# Building a Nanobody Interface on a VRR-NUC Domain Protein

The target is a VRR-NUC domain-containing protein known from marine sediment metagenome sequence; domains of this family are typically found in nucleases. The binder is a nanobody, a single antibody domain that meets its target largely through three loops, CDR1 to CDR3. Residues are numbered sequentially along each chain as shown, not by an antibody scheme.

Target sequence: MPKQGPEYRFRTRLCRRFDWAGYVAVKCAGSRPFDLIVMKGGYVAAVELKALGEDISPEQRSMQVRLAEQAGIDLILLRQYPRGRVLAVSLLEGDLSERGLQMLIEVLEGFLVDE

Starting nanobody sequence: QVQLVESGGGLVQAGGSLRLSCAASGRIGSNYLMGWFRQAPGKEREIVGAIWWGDGKTYYADSVRGRVTISRDYAQNTVYLQMNSLKPEDTAVYYCAAREILKPGPGGYEFLKIYWGQGTQVTVSS

Modelled complex:
């Protein structure tokens, strides 16, 4: 069960922000295999949203990494901290793709100021 | 702490050009992303583009592709937005923004607090 309050509001606003930035966002049933799959112009990424203090189980992380690698897509964890800070981490080896960073800029820059 | 002041807004005819300036007070580090945003009446604030203060790499929204250029001047601590071939739909309040983005390790970014200017009005008449 996701945490209520600020984390729930973060998830809700994030989904709307993806839509406004022109991404097709798909919420996976039961948050499996991912919380969201987002797509725009040939770019596809899997996104996991975690509250402060929550972690992805080792089993879930292994499955998500395997699927993202098979699909050739980014796998990004987003964690919101107090005062509008957001940690964005690729769960795959290596750096986040340039296209993935562009997506984060498009989506995160416009909405995080209002917290 | 960073304060931002936009200037250069005004009325311009369609097809015209305008250059906006954003003067920053305070230290702007190389890992700051400096951005331009706009908000038209009844619409959400949207990114126009951004520039890394350090290496000058730029990002532009599709809606302005090929018509805008963002640049920076270290000596004046200022970011510019050059807009060309202006259209009535570019009418909006334009905001400058600054955000420090940390890279704590491979594959990760921490987006810190964003600082906003007060905005400058751009009106494009037909």
């Amino acid at each position: 069960m996701p945490k209520q309050g600020p984390e729930y509001r973060f998830r809700t606003r994030l989904c709307r922000r993806f839509d406004w930035a022109g991404y097709v966002a798909v919420k996976c049933a039961g948050s499996r295999p991912f919380d969201l799959i987002v797509m725009k112009g040939g770019y596809v990424a899997a996104v996991e949203l975690k509250a402060l203090g929550e972690d992805i189980s080792p089993e879930q992380r292994s499955m998500q990494v395997r699927l993202a690698e098979q699909a050739g897509i980014d796998l990004i964890l987003l964690r919101q901290y107090p005062r509008g800070r957001v940690l964005a981490v690729s769960l795959l080896e290596g750096d986040l793709s340039e296209r993935g960073l562009q997506m984060l800029i498009e989506v995160l820059e416009g909405f995080l100021v209002d917290e | 702490q960073v304060q931002l002041v936009e200037s250069g807004g005004g009325l311009v005819q369609a097809g015209g050009s305008l250059r906006l300036s954003c003067a920053a007070s305070g230290r702007i580090g190389s890992n700051y992303l400096m951005g331009w945003f706009r908000q038209a009446p009844g619409k959400e604030r949207e990114i126009v583009g951004a520039i890394w203060w350090g290496d000058g790499k730029t990002y532009y929204a599709d809606s302005v592709r090929g018509r805008v250029t963002i640049s920076r001047d270290y000596a004046q601590n200022t970011v510019y937005l050059q807009m060309n071939s202006l259209k009535p739909e570019d009418t909006a309040v334009y905001y400058c923004a600054a955000r420090e983005i940390l890279k704590p390790g491979p594959g990760g970014y921490e987006f810190l607090k964003i600082y906003w200017g007060q905005g400058t009005q751009v009106t494009v008449s037909s």

All structures and effects below are computed, not measured: a structure prediction model supplied each complex, and each effect comes from comparing how it rated the interfaces.

## The site

The target surface combines several elements. A strand offers Arg85 to Ser90, with Tyr81 on a strand nearby. A helix offers Leu101, Gln102, Leu104, Ile105, Leu108 and Glu109. Asp95 and Leu96 sit in a loop, and the chain ends in a tail, Leu112 to Glu115, that finishes with two acids.

In the starting model, the binder's long CDR3 does much of the work. Gly107, Tyr109 and Phe111 form backbone-to-backbone hydrogen bonds with target Ser90, Ala88 and Val86. The side chain of Tyr109 lies against Leu96 and Leu101, and that of Phe111 against Leu104 and Leu108. Charged pairs surround this core: binder Arg99 with target Glu109, Lys103 with Asp95, and Glu110 with Arg85. From CDR1 and CDR2, Leu33 and Tyr59 reach the helix. This design is the first current lead.

## 1. Phe111 to Ile

The first mutant carries one CDR3 substitution, Phe111 to Ile. It is predicted to diminish binding greatly, so the current lead is unchanged.

In the lead, Phe111 rests on target Leu104 and Leu108 while its backbone bonds to Val86. With Ile, the model no longer settles on a reliable placement, so no new contacts can be read. Ile is also hydrophobic, which suggests that greasiness alone is not enough here and that the size and shape of the aromatic ring matter.

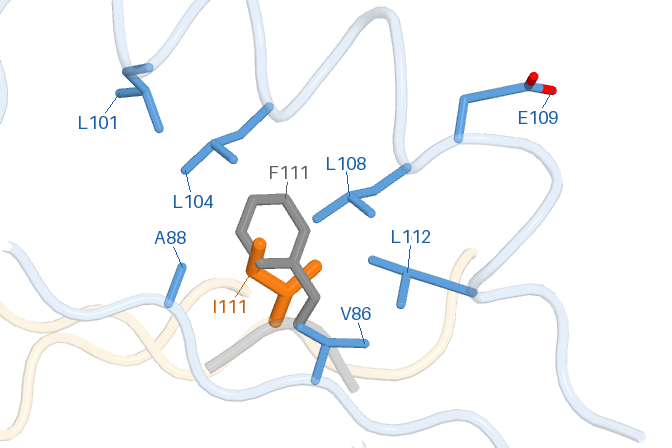
Phe111 to Ile, with the old side chain in gray, the new one in orange and target residues including Val86, Leu104 and Leu108 in blue. Only one of the repeated predictions is pictured each time, with dashes for its possible hydrogen bonds; the discussion ignores those that don't recur across predictions.

## 2. Phe111 to Tyr

Here the same binder position receives a different side chain: Phe111 to Tyr. Binding is again predicted to diminish by a large margin, and the lead stays as it was.

Tyr keeps the ring and adds a hydroxyl group. The surroundings in the lead are the hydrophobic side chains of target Leu104 and Leu108, and the mutant has no dependable modelled position. A likely reason is that the added polar group is poorly suited to this greasy setting.

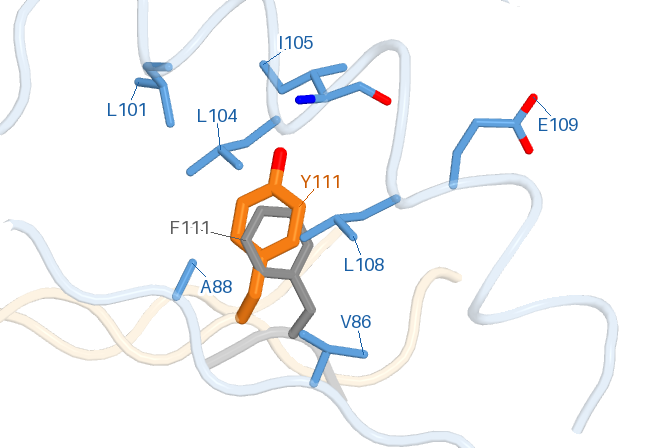
Phe111 to Tyr, shown with target residues including Val86, Leu104, Ile105 and Leu108.

## 3. Gly107 to Arg and Phe111 to Asp

This mutant combines two CDR3 substitutions, Gly107 to Arg and Phe111 to Asp. Together they are predicted to diminish binding greatly, and neither is carried forward.

Gly107 contributes through its backbone, bonding to the backbone of target Ser90 and also to Asp95. Phe111 fills its place beside Leu104 and Leu108. The model gives no trustworthy arrangement for the pair of replacements. A negative charge facing leucines is a plausible cause, but Arg107 changes at the same time, so the damage cannot be assigned to either one.

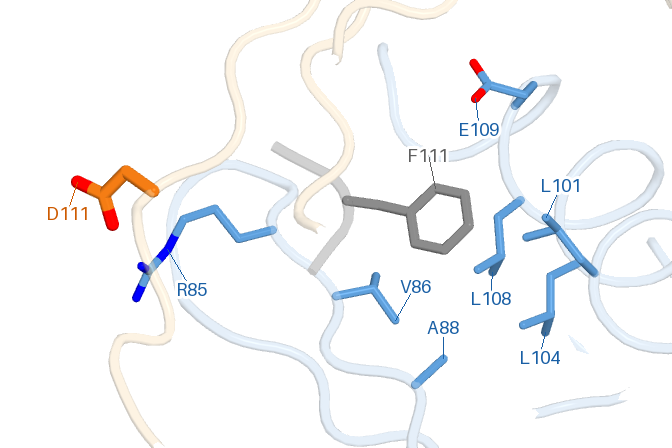
Phe111 to Asp, with the mutant laid onto the earlier design's pose, near target residues including Val86, Leu104 and Leu108.

## 4. Ile101 to Val and Phe111 to Tyr

Ile101 to Val, a small trim in CDR3, is joined here with Phe111 to Tyr. The mutant is predicted to diminish binding greatly; the current lead remains in place.

Ile101 makes only light contact with target Glu109 in the lead, whereas Phe111 is firmly engaged with Leu104 and Leu108. Once more the placement is unreliable. Since Phe111 to Tyr has the same large effect alone, it could account for this result, leaving little to be learned about Val101.

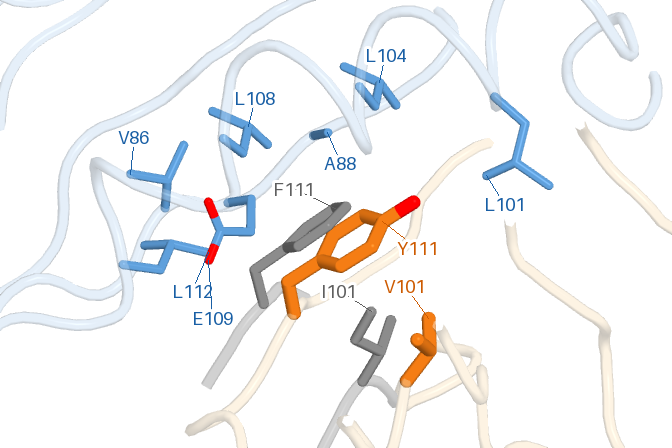
Ile101 to Val and Phe111 to Tyr, with target residues including Val86, Leu104, Leu108 and Glu109.

## 5. Gly108 to Phe and Glu110 to Met

Two CDR3 neighbors of Tyr109 change in this mutant: Gly108 to Phe and Glu110 to Met. The pair is predicted to boost binding clearly, and both substitutions enter the current lead.

Gly108 had only brushed target Ala88 and Val89; Phe108 now lies firmly against Val89. Glu110 had formed a salt bridge with Arg85; Met110 gives that up and covers Tyr81 and Leu87 instead. Nearby, binder Ile47 gains contact with Glu109 and Tyr109 gains a hydrogen bond to Asp95, while Leu112 loses its contact with Arg85. The added hydrophobic cover over the strands probably outweighs the lost charge pair, though the two substitutions are not separated.

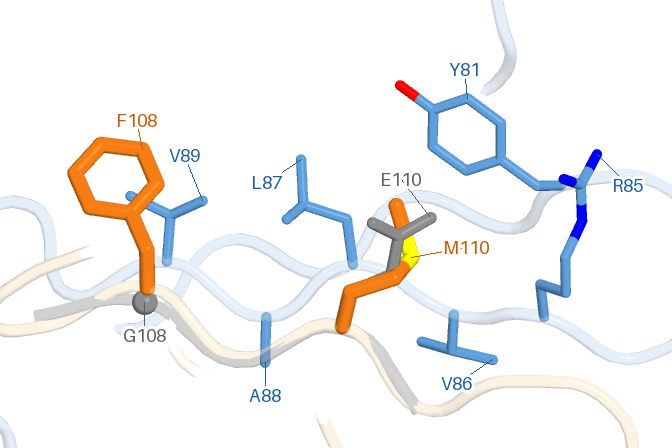
Gly108 to Phe and Glu110 to Met, with target residues including Tyr81, Arg85, Leu87 and Val89.

## 6. Met110 to Ile

The new Met is itself replaced: Met110 to Ile. This is predicted to leave binding essentially unchanged, and the lead keeps Met110.

Met110 covers target Tyr81 and Leu87, while Ile110 only grazes Val86 and Leu87. The thinner contact carries no visible penalty. Both side chains are uncharged and hydrophobic, which may be what matters most at this position.

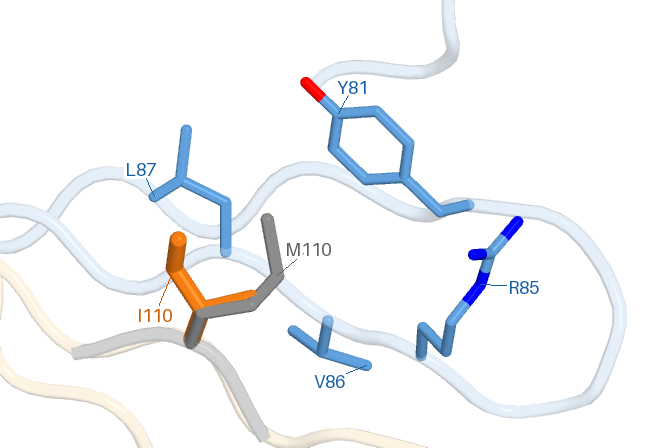
Met110 to Ile, with target residues Tyr81, Arg85, Val86 and Leu87.

## 7. Arg99 to Ile

At the start of CDR3, this mutant carries Arg99 to Ile. The substitution is predicted to boost binding plainly, and Ile99 joins the current lead.

On paper, Arg99 looks valuable: it has a salt bridge with target Glu109, a side-chain hydrogen bond to the backbone of Gly84, and contact with Leu112. Ile99 merely touches Glu109 and Leu112. The whole binder shifts, however. Leu112 regains Arg85, Ile114 forms a backbone-to-backbone hydrogen bond with Val113, and Tyr115 reaches Glu115. In exchange, Leu33 and Ile47 leave Glu109, and Tyr59 leaves Ile105. With gains and losses on both sides, the contacts do not fully explain the improvement.

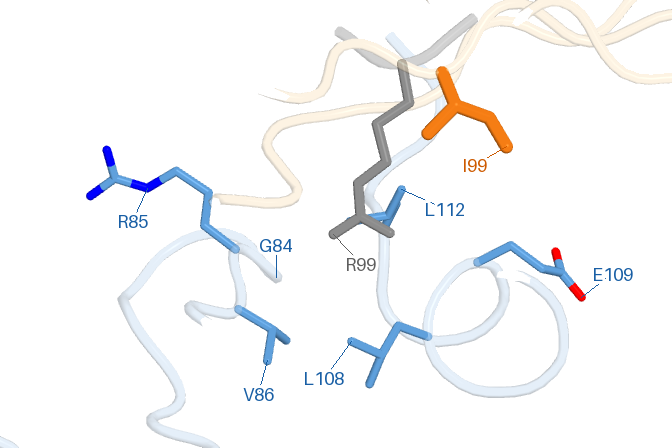
Arg99 to Ile, with target residues including Gly84, Arg85, Glu109 and Leu112.

## 8. Tyr109 to Arg

The single substitution here is Tyr109 to Arg, in the middle of CDR3. It is predicted to diminish binding greatly, so Tyr109 is retained.

Tyr109 does several jobs in the lead. Its backbone pairs with target Ala88, and the residue also hydrogen-bonds to Asp95 and packs against Asp95, Leu96 and Leu101. The model finds no convincing placement for Arg109. Arg could in principle attract Asp95, but it lacks an aromatic ring to set against the leucines, a likely reason for the loss.

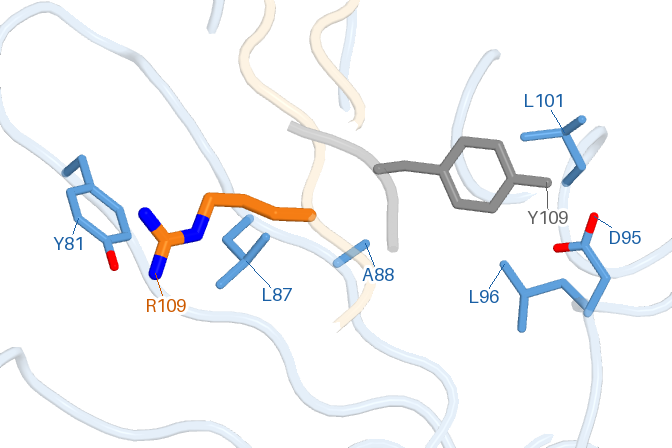
Tyr109 to Arg, with the mutant laid onto the earlier design's pose, near target residues including Ala88, Asp95, Leu96 and Leu101.

## 9. Tyr59 to Trp and Tyr115 to Arg

This mutant pairs a CDR2 substitution, Tyr59 to Trp, with one late in CDR3, Tyr115 to Arg. Binding is predicted to receive a clear boost, and both changes are carried forward.

Tyr59 had packed on target Gln102 and hydrogen-bonded to Glu106. Trp59 loses that bond but covers both Gln102 and Ile105. Tyr115 had rested on Glu115; Arg115 forms a salt bridge with Asp114 instead, and the backbone of neighboring Trp116 now bonds to Asp114 too. A broader aromatic surface on the helix and a positive charge beside the acidic tail both make chemical sense, but their shares are unknown.

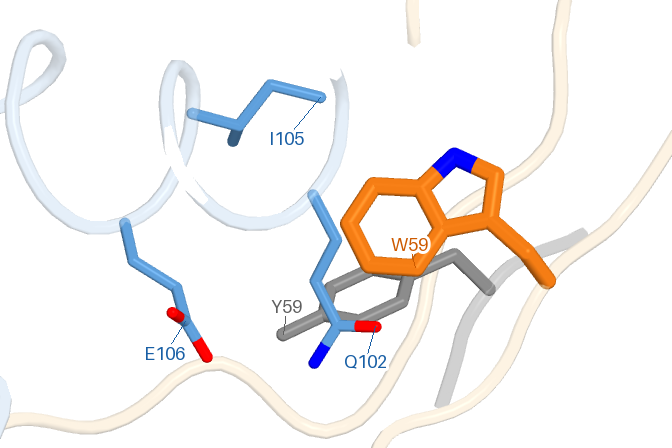
Tyr59 to Trp, with target residues Gln102, Ile105 and Glu106.

## 10. Phe108 to Tyr and Arg115 to Ile

Two recently altered positions change again: Phe108 to Tyr and Arg115 to Ile. The mutant is predicted to bind about as well as the current lead, which is kept.

Tyr108 still packs on target Val89, as Phe108 did. Ile115 drops the salt bridge with Asp114 and only skims Asp114 and Glu115. Either that salt bridge adds little, or a small gain at one position hides a small loss at the other.

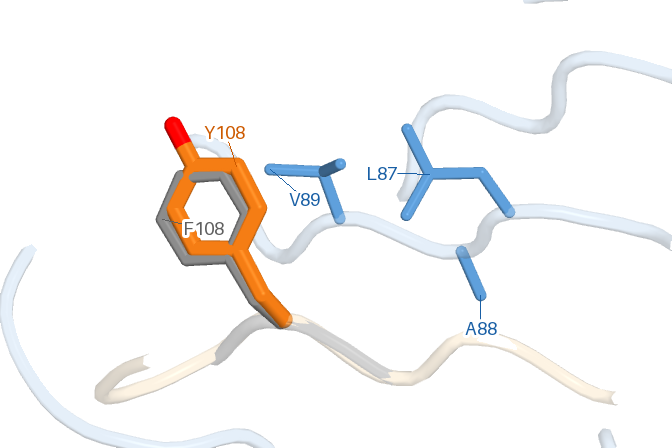
Phe108 to Tyr, with target residues Leu87, Ala88 and Val89.

## 11. Leu33 to Phe and Ile99 to Val

Leu33 to Phe enlarges a CDR1 side chain, while Ile99 to Val shortens one in CDR3. Together they are predicted to diminish binding to a moderate but clear degree, and the lead does not change.

Phe33 actually reaches more of the helix, touching target Leu101 as well as Ile105, where Leu33 packs on Ile105 alone. Val99 keeps a faint contact with Leu112 but loses the one with Ile105. The side chain of Tyr109 also gains a hydrogen bond to the backbone of Leu96. These contacts do not account for the decline.

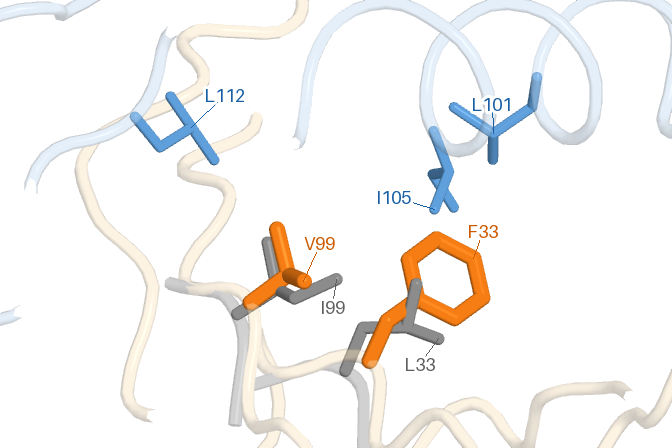
Leu33 to Phe and Ile99 to Val, with target residues Leu101, Ile105 and Leu112.

## 12. Pro106 to Arg

In this mutant, Pro106 to Arg places a positive charge in CDR3. The predicted effect on binding is neutral, and Pro106 stays.

Pro106 packs on target Asp95. Arg106 keeps that contact and adds Gly94, yet the model shows no salt bridge with the acid. Without a defined charge pair, the extra reach may be worth little.

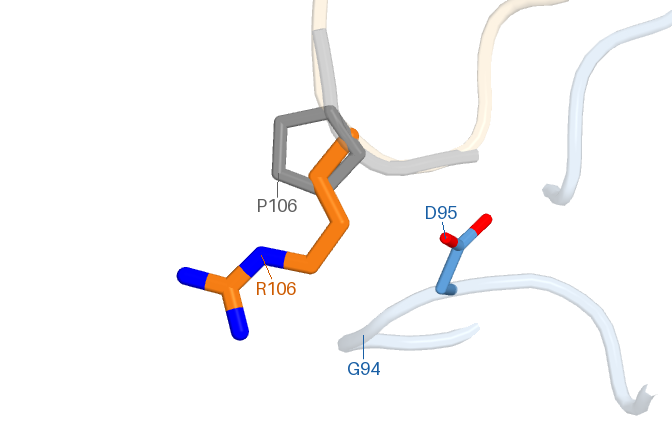
Pro106 to Arg, with target residues Gly94 and Asp95.

## 13. Ile101 to Val and Lys113 to Arg

Both CDR3 substitutions here are conservative: Ile101 to Val and Lys113 to Arg. Predicted binding is much the same as before, and the current lead stands.

Position 101 has no lasting contact with the target in either version. Lys113 lightly touches target Leu112 and Val113; Arg113 packs on Glu115 but comes close to Arg85, which carries the same charge. That repulsion may offset the new contact. Elsewhere, Pro106 gains Gly94, and the side chain of Tyr109 gains a bond to the backbone of Leu96.

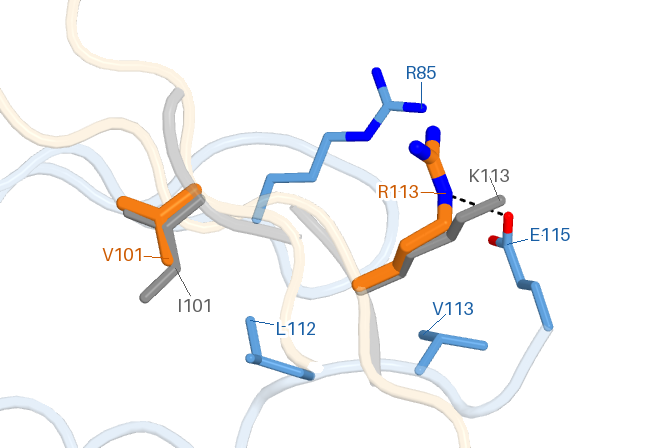
Ile101 to Val and Lys113 to Arg, with target residues Arg85, Leu112, Val113 and Glu115.

## 14. Phe108 to Val and Leu112 to Phe

This mutant removes one CDR3 ring and introduces another: Phe108 to Val and Leu112 to Phe. It is predicted to diminish binding clearly, and neither substitution is kept.

The direct contacts look intact, since Val108 still packs on target Val89 and Phe112 still packs on Arg85. The visible losses lie nearby. Tyr109 exchanges its hydrogen bond to Asp95 for one to the backbone of Leu96, and Trp116 loses both its backbone bond to Asp114 and its packing there. These losses may contribute, but which substitution causes them is unclear.

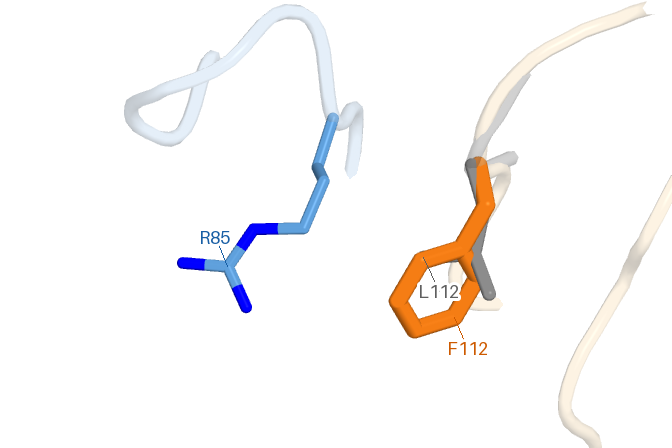
Leu112 to Phe, with target residue Arg85.

## 15. Met110 to Glu and Arg115 to Tyr

Met110 to Glu and Arg115 to Tyr each bring back the residue of the starting design. The pair is predicted to diminish binding clearly, leaving the current lead in place.

Met110 packs on target Tyr81, Arg85 and Leu87. Glu110 makes only slight contact with that area, and its former salt bridge with Arg85 does not return. Tyr115 rests on Glu115 in place of Arg115's salt bridge with Asp114. Tyr109 again trades Asp95 for the backbone of Leu96, and Trp116 loses its backbone bond to Asp114. A charged side chain probably suits the Tyr81 and Leu87 surface less well than Met, though the shared test leaves room for doubt.

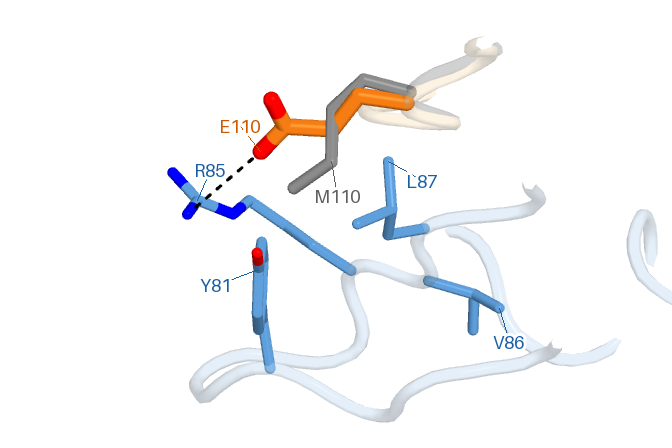
Met110 to Glu, with target residues Tyr81, Arg85, Val86 and Leu87.

## 16. Tyr109 to Met and Phe111 to Tyr

The substitutions are Tyr109 to Met and Phe111 to Tyr, both in the core of CDR3. The mutant is predicted to diminish binding greatly, and the lead is unaltered.

Tyr109 engages target Ala88, Asp95, Leu96 and Leu101, while Phe111 is surrounded by Leu104, Ile105, Leu108 and Leu112. With both replaced, no dependable complex emerges. Tyr at 111 has already proved costly by itself in an earlier lead, so Met109 cannot be judged separately.

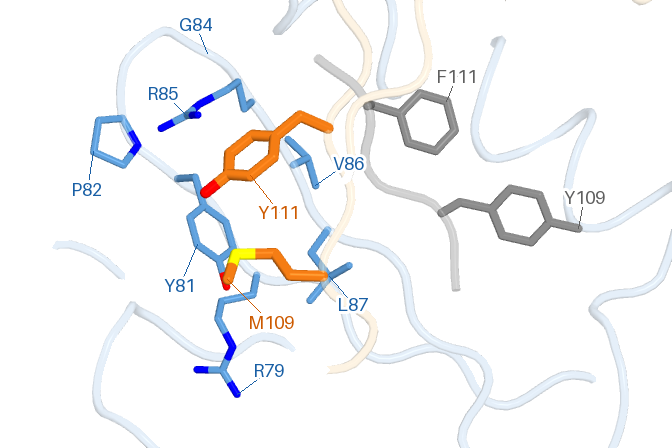
Tyr109 to Met and Phe111 to Tyr, with the mutant laid onto the earlier design's pose, near target residues including Tyr81, Arg85, Val86 and Leu87.

## The resulting design

The best design is the mutant of section 9. Relative to the start it carries Tyr59 to Trp, Arg99 to Ile, Gly108 to Phe, Glu110 to Met and Tyr115 to Arg, and its predicted gain in binding is large.

Final nanobody sequence: QVQLVESGGGLVQAGGSLRLSCAASGRIGSNYLMGWFRQAPGKEREIVGAIWWGDGKTWYADSVRGRVTISRDYAQNTVYLQMNSLKPEDTAVYYCAAIEILKPGPGFYMFLKIRWGQGTQVTVSS

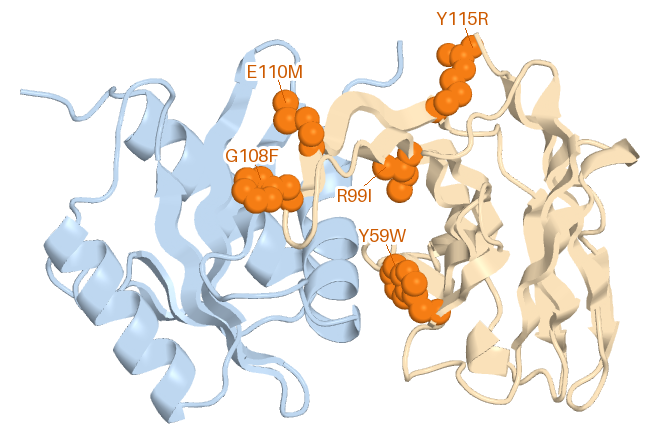
The whole final complex, with the target in pale blue, the binder in pale orange and the side chains that differ from the start as orange spheres.

## What this target wants from a binder

The predictions favor a CDR3 core built around Phe111 and Tyr109. Position 111 wants Phe itself among the target's leucines: Ile and Tyr each fail alone, and Asp fails in company. Position 109 wants an aromatic residue that can meet Leu96 and Leu101 while bonding to Asp95. Arg fails there, and Met is untested by itself. Gly107 serves through its backbone and is best left alone, although Arg107 was only tried beside a damaging neighbor.

Around that core, hydrophobic cover is favored over the strands. Met or Ile suits position 110, and Glu appears weaker. Phe or Tyr seems to suit position 108 near Val89; Val is less certain, having been tried only with another change. At position 99, Ile is preferred to Arg despite the lost salt bridge, a warning against valuing every charge pair highly. On the helix, Trp59 and Leu33 belong to the best design, but neither has been tested in isolation.

Arg115 suits the acidic tail on paper, yet Ile may do as well. Positions 101, 106 and 113 appear tolerant of the changes tried. The main things to avoid are polar or charged groups at 111, loss of the ring at 109, and a return to charge at 110.